The target is a DUF2251 domain-containing protein from Bacteroidota.

Target sequence: MKMYIYEEEIFYPGKDIFIDSTADNENAVVFEDNEETGYFYAVERSDGLEILDALHIYNVKNIVDKDKPSTLKILWSEDESIALLSINDYYHAHFDFKSKAGYCRTGFPENGSWAKVKERELTDDLLESISKK

Starting antibody Fv, numbered sequentially along each chain: VH: QVQLVQSGAEVKKPGASVKVSCKASGYDFTRFLINWVRQAPGQGLEWMGLINPNSGGTNYAQKLQGRVTMTTDTSTSTAYMELRSLRSDDTAVYYCARQRYFTPFKYWGQGTLVTVSS VL: DIQMTQSPSSLSASVGDRVTITCKASQNIIIFLGWYQQKPGKAPKRLIYSGYDLSSGVPSRFSGSGSGTEFTLTISNLQPEDFATYYCQQIYSPPYTFGQGTKLEIK

Structure prediction before any mutation:
Amino acid sequence: MKMYIYEEEIFYPGKDIFIDSTADNENAVVFEDNEETGYFYAVERSDGLEILDALHIYNVKNIVDKDKPSTLKILWSEDESIALLSINDYYHAHFDFKSKAGYCRTGFPENGSWAKVKERELTDDLLESISKK
Amino acid sequence: QVQLVQSGAEVKKPGASVKVSCKASGYDFTRFLINWVRQAPGQGLEWMGLINPNSGGTNYAQKLQGRVTMTTDTSTSTAYMELRSLRSDDTAVYYCARQRYFTPFKYWGQGTLVTVSS
Amino acid sequence: DIQMTQSPSSLSASVGDRVTITCKASQNIIIFLGWYQQKPGKAPKRLIYSGYDLSSGVPSRFSGSGSGTEFTLTISNLQPEDFATYYCQQIYSPPYTFGQGTKLEIK
């Protein structure tokens, strides 16, 4: 499955940032750094941003070299059913809008709205299986 | 550096209206929501509604629908909350608070006491 | 509307104690819960956001836990300045409802 870059942004961890990406089929995601924690959300665009699922990406206190810029990318599959989050070319999270599942490196939170899949850890094997589809 | 400064205390009669202002400084006013929260004497916090300064979009608590109007003036970085047809149980301290999406309110105004007495 | 049920409504404790305040949401709010401290005549002060995140300048004796529908605020090694009223709030979906509050009194 081919992945396409829809958003590419330079940012600094711990510097309050909000980056959204809406695909043509209206599937939408948001990356947020709230000064303490980085999150990736699946959202529905209605009269606002309705949250469908949330994935933990990083704690700012654990980031080495946060004074150096980081490159954020949001990628969508060709059919716009899958969104991937990359920071410095490392894949941190993905949402699958068909299966309504979210995965991140920490697997947190287990109680997300799309948490029907108990094992929400993003593994390299999972990423490889997505690219081969 | 982020600061929300509210207008002064007001005394009103039942049936009147009140308009409270909240002047923001130290940030890009259009990138954050403004929420209004009130607290009656000796009572808990009650969410009243919010406004998006960028779009003008609002969301009001159902019990206040039809009596409340929230507006902004982006040229002065000021939010307004108007409550009409005041009743004695509208006596409260009214707060504005800044919200970025998905995060509880870090920055609050100092509060505005509105007293409604017959 | 999402109801937030906070317990207990009041609590008395001694300096040095560990206290726990619970907030229960009527539906899954994932992590979108905050905790506030309020002292008389003051605006609320945010303690915890996103369930776990400690606000800048808040002592580490404050901690938040939980996700989904049940959340706790824990205050370890209770200090005299912790005498206040505590509120939870969901910010998952408008209306952004608050819990009823917990008044913490120091013995």
């Amino acid at each position: 499955m081919k992945m396409y870059i829809y958003e590419e942004e330079i940012f600094y961890p711990g510097k309050d940032i909000f980056i959204d990406s809406t695909a043509d089929n209206e599937n939408a995601v948001v990356f947020e750094d709230n000064e303490e924690t980085g999150y990736f959300y699946a959202v529905e665009r209605s009269d606002g941003l309705e949250i469908l699922d949330a994935l933990h990406i990083y704690n700012v206190k654990n980031i080495v070299d946060k004074d150096k810029p980081s490159t954020l990318k949001i990628l969508w599959s060709e059919d716009e059913s899958i969104a991937l989050l990359s920071i410095n070319d490392y894949y941190h999270a993905h949402f699958d809008f068909k299966s309504k599942a979210g995965y991140c490196r920490t697997g947190f939170p287990e109680n997300g709205s799309w948490a029907k899949v108990k094992e929400r850890e993003l593994t390299d094997d999972l990423l490889e299986s997505i690219s081969k589809k | 550096q982020v600061q929300l400064v509210q207008s002064g205390a007001e005394v009103k009669k039942p049936g009147a209206s009140v308009k409270v202002s909240c002047k923001a400084s130290g940030y890009d006013f259009t990138r954050f929501l403004i929420n209004w929260v009130r607290q009656a004497p000796g009572q808990g916090l009650e969410w009243m509604g919010l406004i998006n300064p960028n779009s003008g979009g609002t969301n009001y608590a159902q019990k206040l629908q039809g009596r409340v109007t929230m507006t902004t003036d982006t040229s002065t970085s000021t939010a307004y909350m108007e409550l009409r047809s005041l009743r004695s149980d509208d006596t409260a301290v009214y707060y504005c608070a800044r919200q970025r999406y998905f995060t509880p309110f870090k920055y609050w105004g100092q509060g505005t006491l509105v007293t409604v007495s017959s | 509307d999402i109801q937030m049920t906070q317990s207990p409504s009041s609590l008395s404790a001694s300096v040095g104690d560990r206290v726990t305040i619970t907030c229960k949401a009527s539906q899954n709010i994932i992590i979108f819960l905050g905790w506030y401290q309020q002292k008389p005549g003051k605006a609320p002060k945010r303690l915890i956001y996103s369930g776990y995140d400690l606000s800048s300048g808040v002592p580490s004796r404050f901690s938040g836990s939980g996700s989904g529908t049940e959340f706790t605020l824990t205050i370890s090694n209770l200090q005299p300045e912790d005498f206040a009223t505590y509120y939870c709030q969901q910010i998952y979906s408008p209306p952004y409802t608050f819990g009823q509050g917990t008044k913490l009194e120091i013995k």

All structures and binding effects here are computational predictions, with no experimental measurement behind them.

## Variant 1: VH 101 and VL 92

Together, VH Tyr101His and VL Tyr92Phe increase the binder's predicted affinity. In CDR-H3, His101 lies against target Phe18 as the tyrosine did. In CDR-L3, Phe92 keeps its contact with target Ile51 but, lacking a hydroxyl, gives up hydrogen bonds to the Ile51 backbone and Ser113. VH Arg100 also gains contact with target Asn34. Neither edit can be credited alone, and both enter the incumbent, the best design so far.

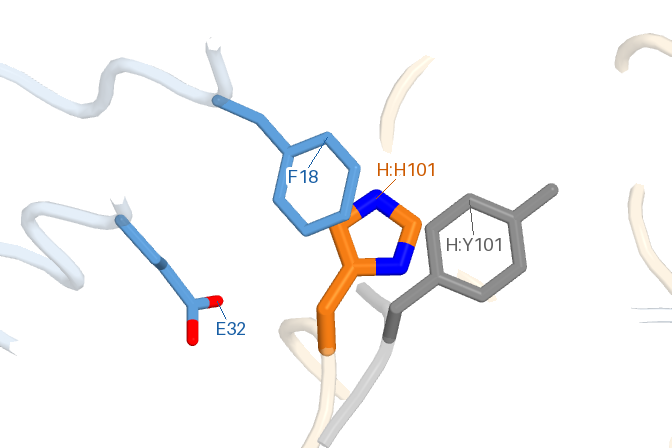
VH Tyr101His near target Phe18 and Glu32, with the old side chain gray, the new one orange and target residues blue. In every panel, a dashed line is a polar contact in that particular model; some don't hold up in repeat predictions, and the text doesn't count them.

## Variant 2: VL 30

VL Ile30Leu leaves the modelled hold tighter than the incumbent's and is kept. This CDR-L1 residue stays against target Asp53 but loses Gly112. Elsewhere, hydrogen bonds form from VL Asn28 to the target Asn111 backbone, and from VL Tyr49 and Ser50 to target Asn34. Moving the side chain's branch point may let the light chain settle more favorably.

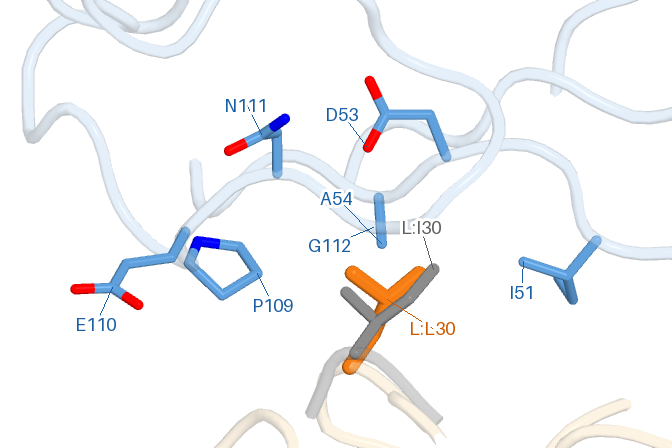
VL Ile30Leu with target Asp53, Ala54 and Gly112.

## Variant 3: VL 52

VL Tyr52Thr is predicted to bind more tightly and is carried forward. The CDR-L2 tyrosine hydrogen-bonds to target Tyr39 and rests on Phe108, whereas threonine makes no lasting contact. The contacts do not explain the gain, though the bulky ring may cost more to accommodate than it returns.

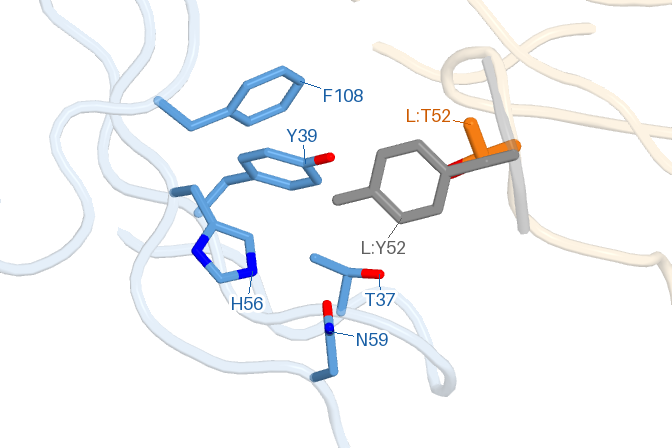
VL Tyr52Thr with target Tyr39 and Phe108.

## Variant 4: VH 102

The VH Phe102Ile edit decreases predicted affinity and is dropped. In CDR-H3, phenylalanine spans a hydrophobic patch formed by target Phe18, Val30, Tyr41, Val43, Leu49 and Ile51. Isoleucine retains only Tyr41, Leu49 and Ile51. Hydrophobicity alone seems insufficient here without the ring's reach and flat face.

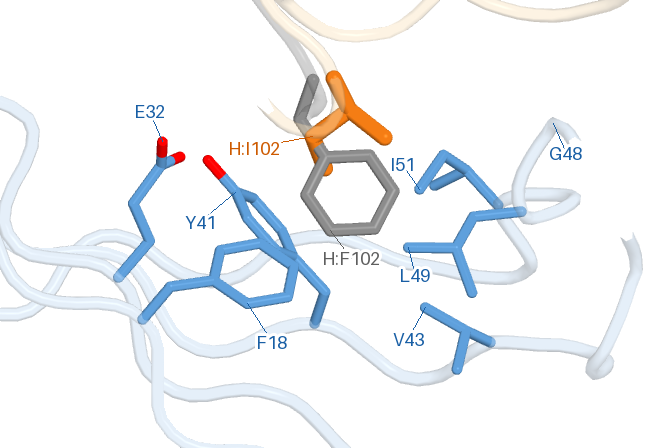
VH Phe102Ile among target Phe18, Tyr41, Val43, Leu49 and Ile51.

## Variant 5: VH 52

VH Asn52Gln leaves the computed hold about as it was, so the incumbent stands. Asparagine in CDR-H2 only grazes target Asp47, and the longer glutamine grazes Gly48 instead. Trading one marginal contact for another appears to matter little.

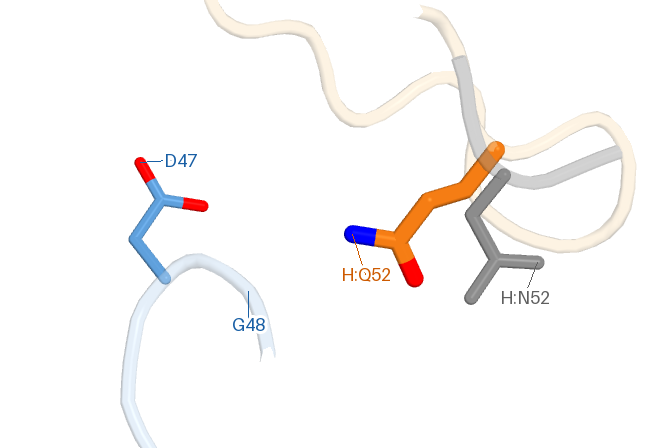
VH Asn52Gln near target Asp47 and Gly48.

## Variant 6: VL 31 and VL 53

VL Ile31Pro with VL Asp53Leu is predicted to bind far more loosely, and both are discarded. In the incumbent, Ile31 nestles against target Tyr39, Phe108 and Pro109, while VL Asp53 hydrogen-bonds to target Asn34 and Thr37 and touches Glu36. The variant has no reliable binding pose. Proline could distort CDR-L1, and leucine's side chain cannot hydrogen-bond, but this pairing cannot apportion the loss.

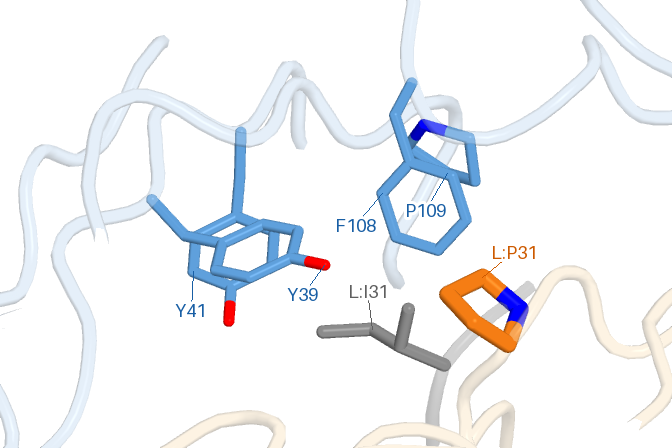
VL Ile31Pro with target Tyr39, Phe108 and Pro109.

## Variant 7: VH 52

VH Asn52Ala lowers predicted affinity and is not kept. Only a glancing contact with target Asp47 disappears, which hardly explains the decline. Since glutamine is tolerated, a polar side chain may help support CDR-H2 itself.

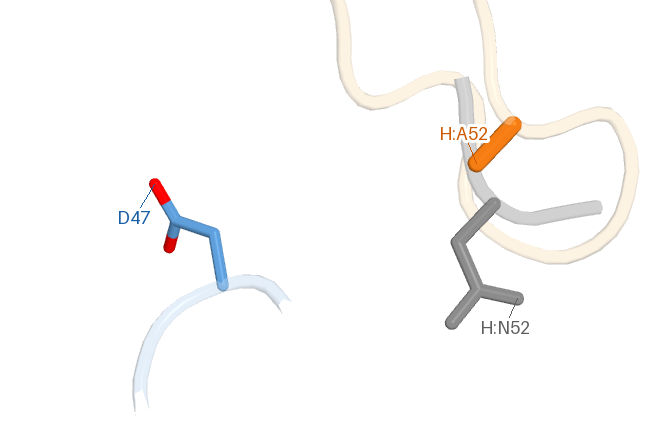
VH Asn52Ala near target Asp47.

## Variant 8: VH 52

VH Asn52Asp leaves the modelled hold essentially unchanged, and asparagine stays. Like alanine, aspartate has no persistent target contact, so losing the touch on target Asp47 is unlikely to be alanine's problem. Polarity or size is the more plausible requirement.

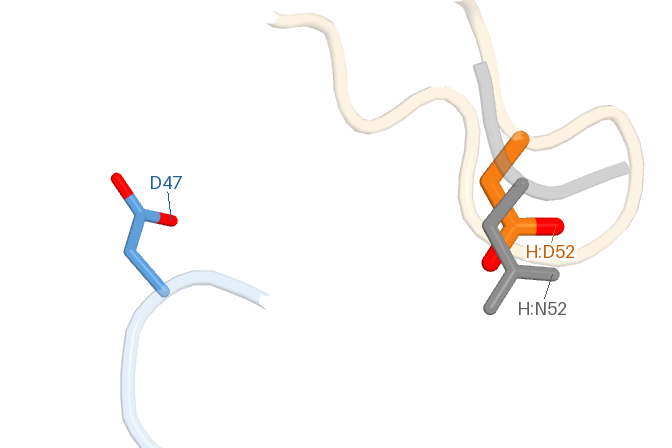
VH Asn52Asp near target Asp47.

## Variant 9: VL 32

VL Phe32Pro is expected to bind more loosely than the incumbent and is set aside. The CDR-L1 ring covers target Tyr41, Ile51 and Ala54, whereas proline merely brushes Ile51. VL Leu30 picks up Ala54 and VL Ile31 picks up Tyr41, but these neighbors apparently cannot replace the aromatic surface. Proline may also strain the loop.

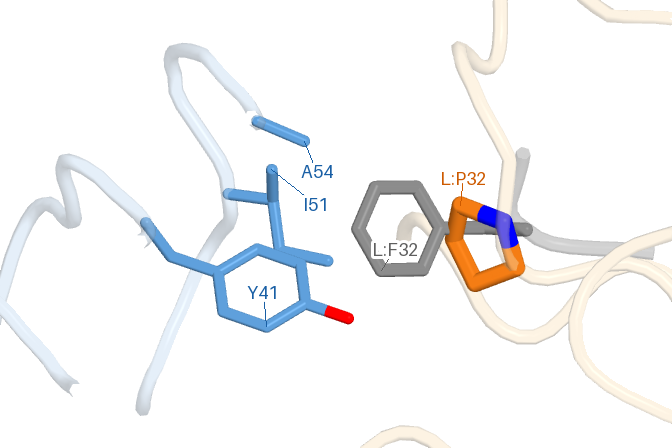
VL Phe32Pro with target Tyr41, Ile51 and Ala54.

## Variant 10: VH 33

The VH Leu33Ile edit does not appreciably alter predicted affinity and is not adopted. Leucine in CDR-H1 skims target Asp47 and Gly48, and isoleucine makes no consistent contact. This edge of the interface seems to contribute little.

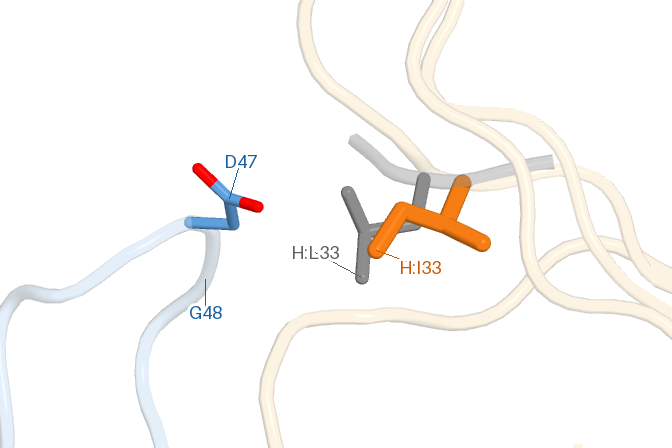
VH Leu33Ile near target Asp47 and Gly48.

## Variant 11: VL 53

VL Asp53Met leaves the modelled hold far looser, so aspartate remains. The complex can no longer be placed with confidence. Methionine cannot reproduce this CDR-L2 carboxylate's hydrogen bonds to target Asn34 and Thr37, which suggests the site needs a short polar group. Leucine may have caused similar trouble in variant 6, although it is never tested alone.

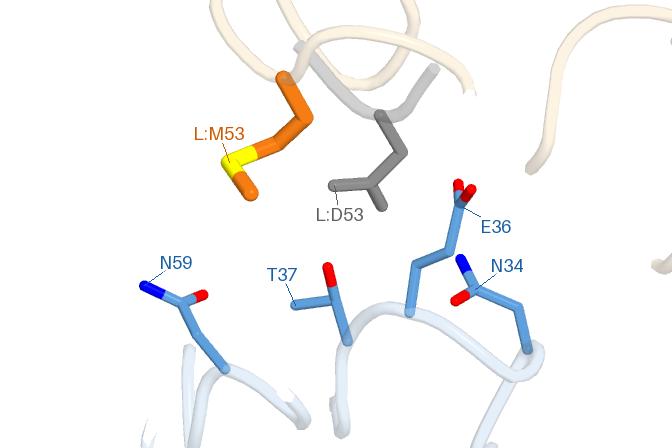
VL Asp53Met with target Asn34, Glu36 and Thr37.

## Variant 12: VH 31 and VL 49

VH Arg31Lys with VL Tyr49Asn is predicted to bind more tightly, and both join the incumbent. Neither residue at VH 31 in CDR-H1 engages the target steadily. At framework position VL 49, asparagine keeps tyrosine's hydrogen bond to the target Asn34 backbone and replaces ring packing with hydrogen bonds to Asn34 and Glu36.

Elsewhere, VH Thr103 meets target Asn34, VH Lys106 forms a salt bridge with Glu35, and VL Leu30 reaches Gly112. VL Asp53 lets go of target Asn34 and Glu36. A small amide plausibly suits this polar, acidic loop better than a ring, but neither edit is isolated.

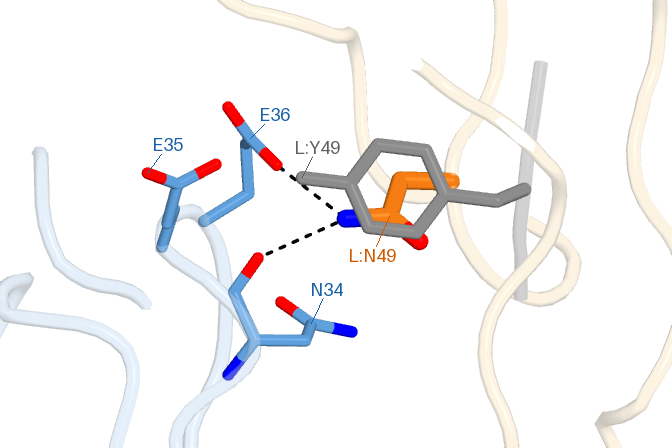
VL Tyr49Asn with target Asn34, Glu35 and Glu36.

## Variant 13: VH 32

VH Phe32Lys makes no clear difference to predicted affinity and is not retained. In CDR-H1, a faint contact with target Asp16 becomes a salt bridge, and VH Arg100 gains packing and a backbone hydrogen bond at target Asn34. The cost of pulling charged groups out of water may offset these additions.

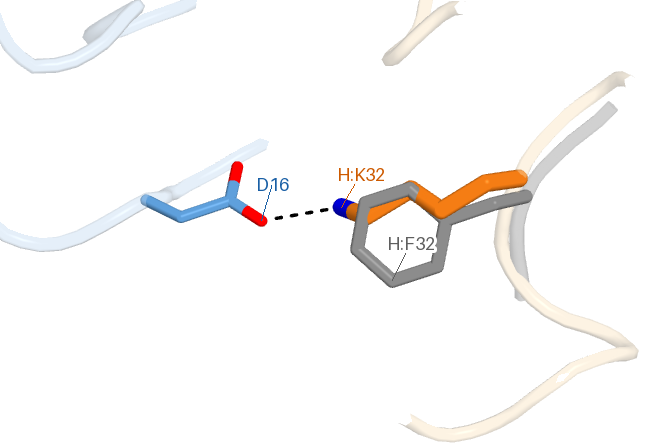
VH Phe32Lys near target Asp16.

## Variant 14: VL 31

VL Ile31Asp leaves the computed hold far looser and is rejected. Isoleucine fits against target Tyr39, Phe108 and Pro109, while the aspartate variant yields no dependable pose. Burying a carboxylate among these rings is probably costly. The proline tried earlier adds no charge, but may likewise fail to supply isoleucine's fit.

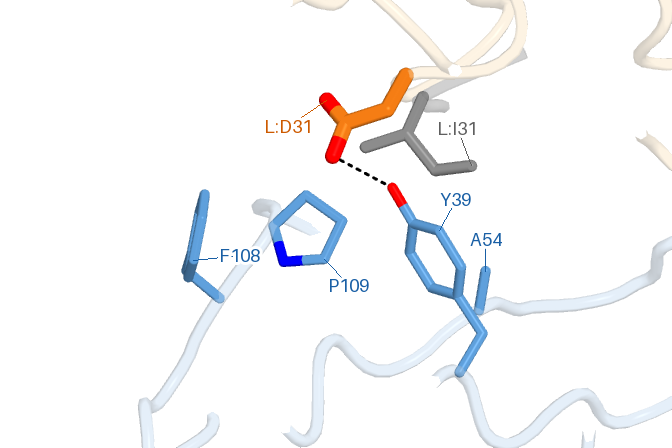
VL Ile31Asp with target Tyr39, Phe108 and Pro109.

## Variant 15: VL 31 and VL 49

VL Ile31Asp with VL Asn49Tyr is predicted to bind far more loosely, and the incumbent stands. The edits remove isoleucine from the target Tyr39, Phe108 and Pro109 patch and take away the amide bonded to Asn34 and Glu36. Again no credible pose emerges. Ile31Asp alone does comparable damage, so restoring tyrosine offers no rescue and its own effect cannot be read.

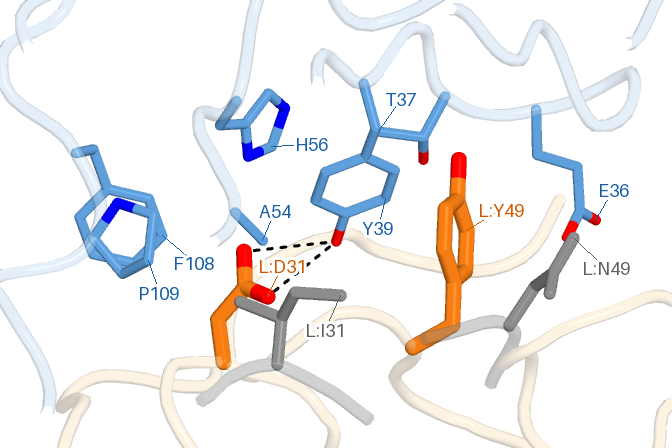
VL Ile31Asp and VL Asn49Tyr with target Glu36, Tyr39, Phe108 and Pro109.

## The final design

The best design is variant 12: VH: QVQLVQSGAEVKKPGASVKVSCKASGYDFTKFLINWVRQAPGQGLEWMGLINPNSGGTNYAQKLQGRVTMTTDTSTSTAYMELRSLRSDDTAVYYCARQRHFTPFKYWGQGTLVTVSS VL: DIQMTQSPSSLSASVGDRVTITCKASQNILIFLGWYQQKPGKAPKRLINSGTDLSSGVPSRFSGSGSGTEFTLTISNLQPEDFATYYCQQIFSPPYTFGQGTKLEIK

It carries VH Arg31Lys and Tyr101His, with VL Ile30Leu, Tyr49Asn, Tyr52Thr and Tyr92Phe. Its predicted binding is far better than the starting design's, and its interface is modelled with confidence.

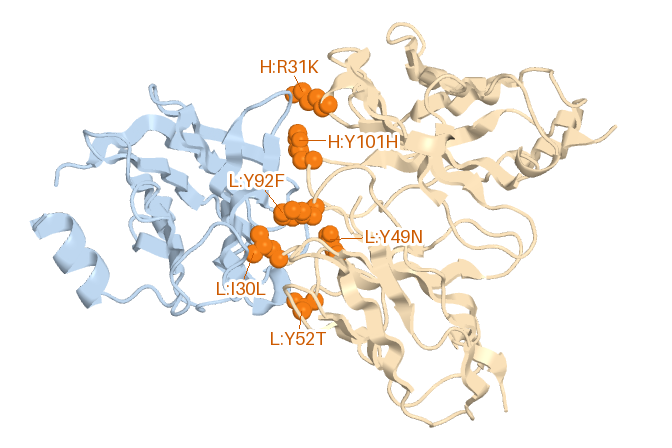
The final complex, with the target pale blue, the binder pale orange and side chains that differ from the start as orange spheres.

## What this target wants

The predictions favor a hydrophobic center on the target's strands. Keep an aromatic ring at VH 102 against target Phe18, Tyr41, Leu49 and Ile51, and another at VL 32 against Tyr41, Ile51 and Ala54. VL 31 is best left a branched aliphatic residue facing target Tyr39, Phe108 and Pro109. Beside it, leucine is preferred to isoleucine at VL 30, and threonine to tyrosine at VL 52.

Around target Asn34 to Thr37, the models favor short hydrogen-bonding side chains. VL Asp53 bonds to target Thr37 and Tyr39 in the final design, and VL Asn49, supported only as part of a pair, bonds to Asn34 and Glu36. VH Arg100, VH Lys106 and VL Arg46 form salt bridges with target Asp16, Glu35 and Glu36 respectively, though none is tested by an edit.

The predictions argue against aspartate at VL 31, hydrophobic replacements at VL 53, smaller nonaromatic residues at VH 102 or VL 32, and alanine at VH 52. Conservative swaps at VH 33 and VH 52, or an extra salt bridge from VH 32, bring no predicted gain.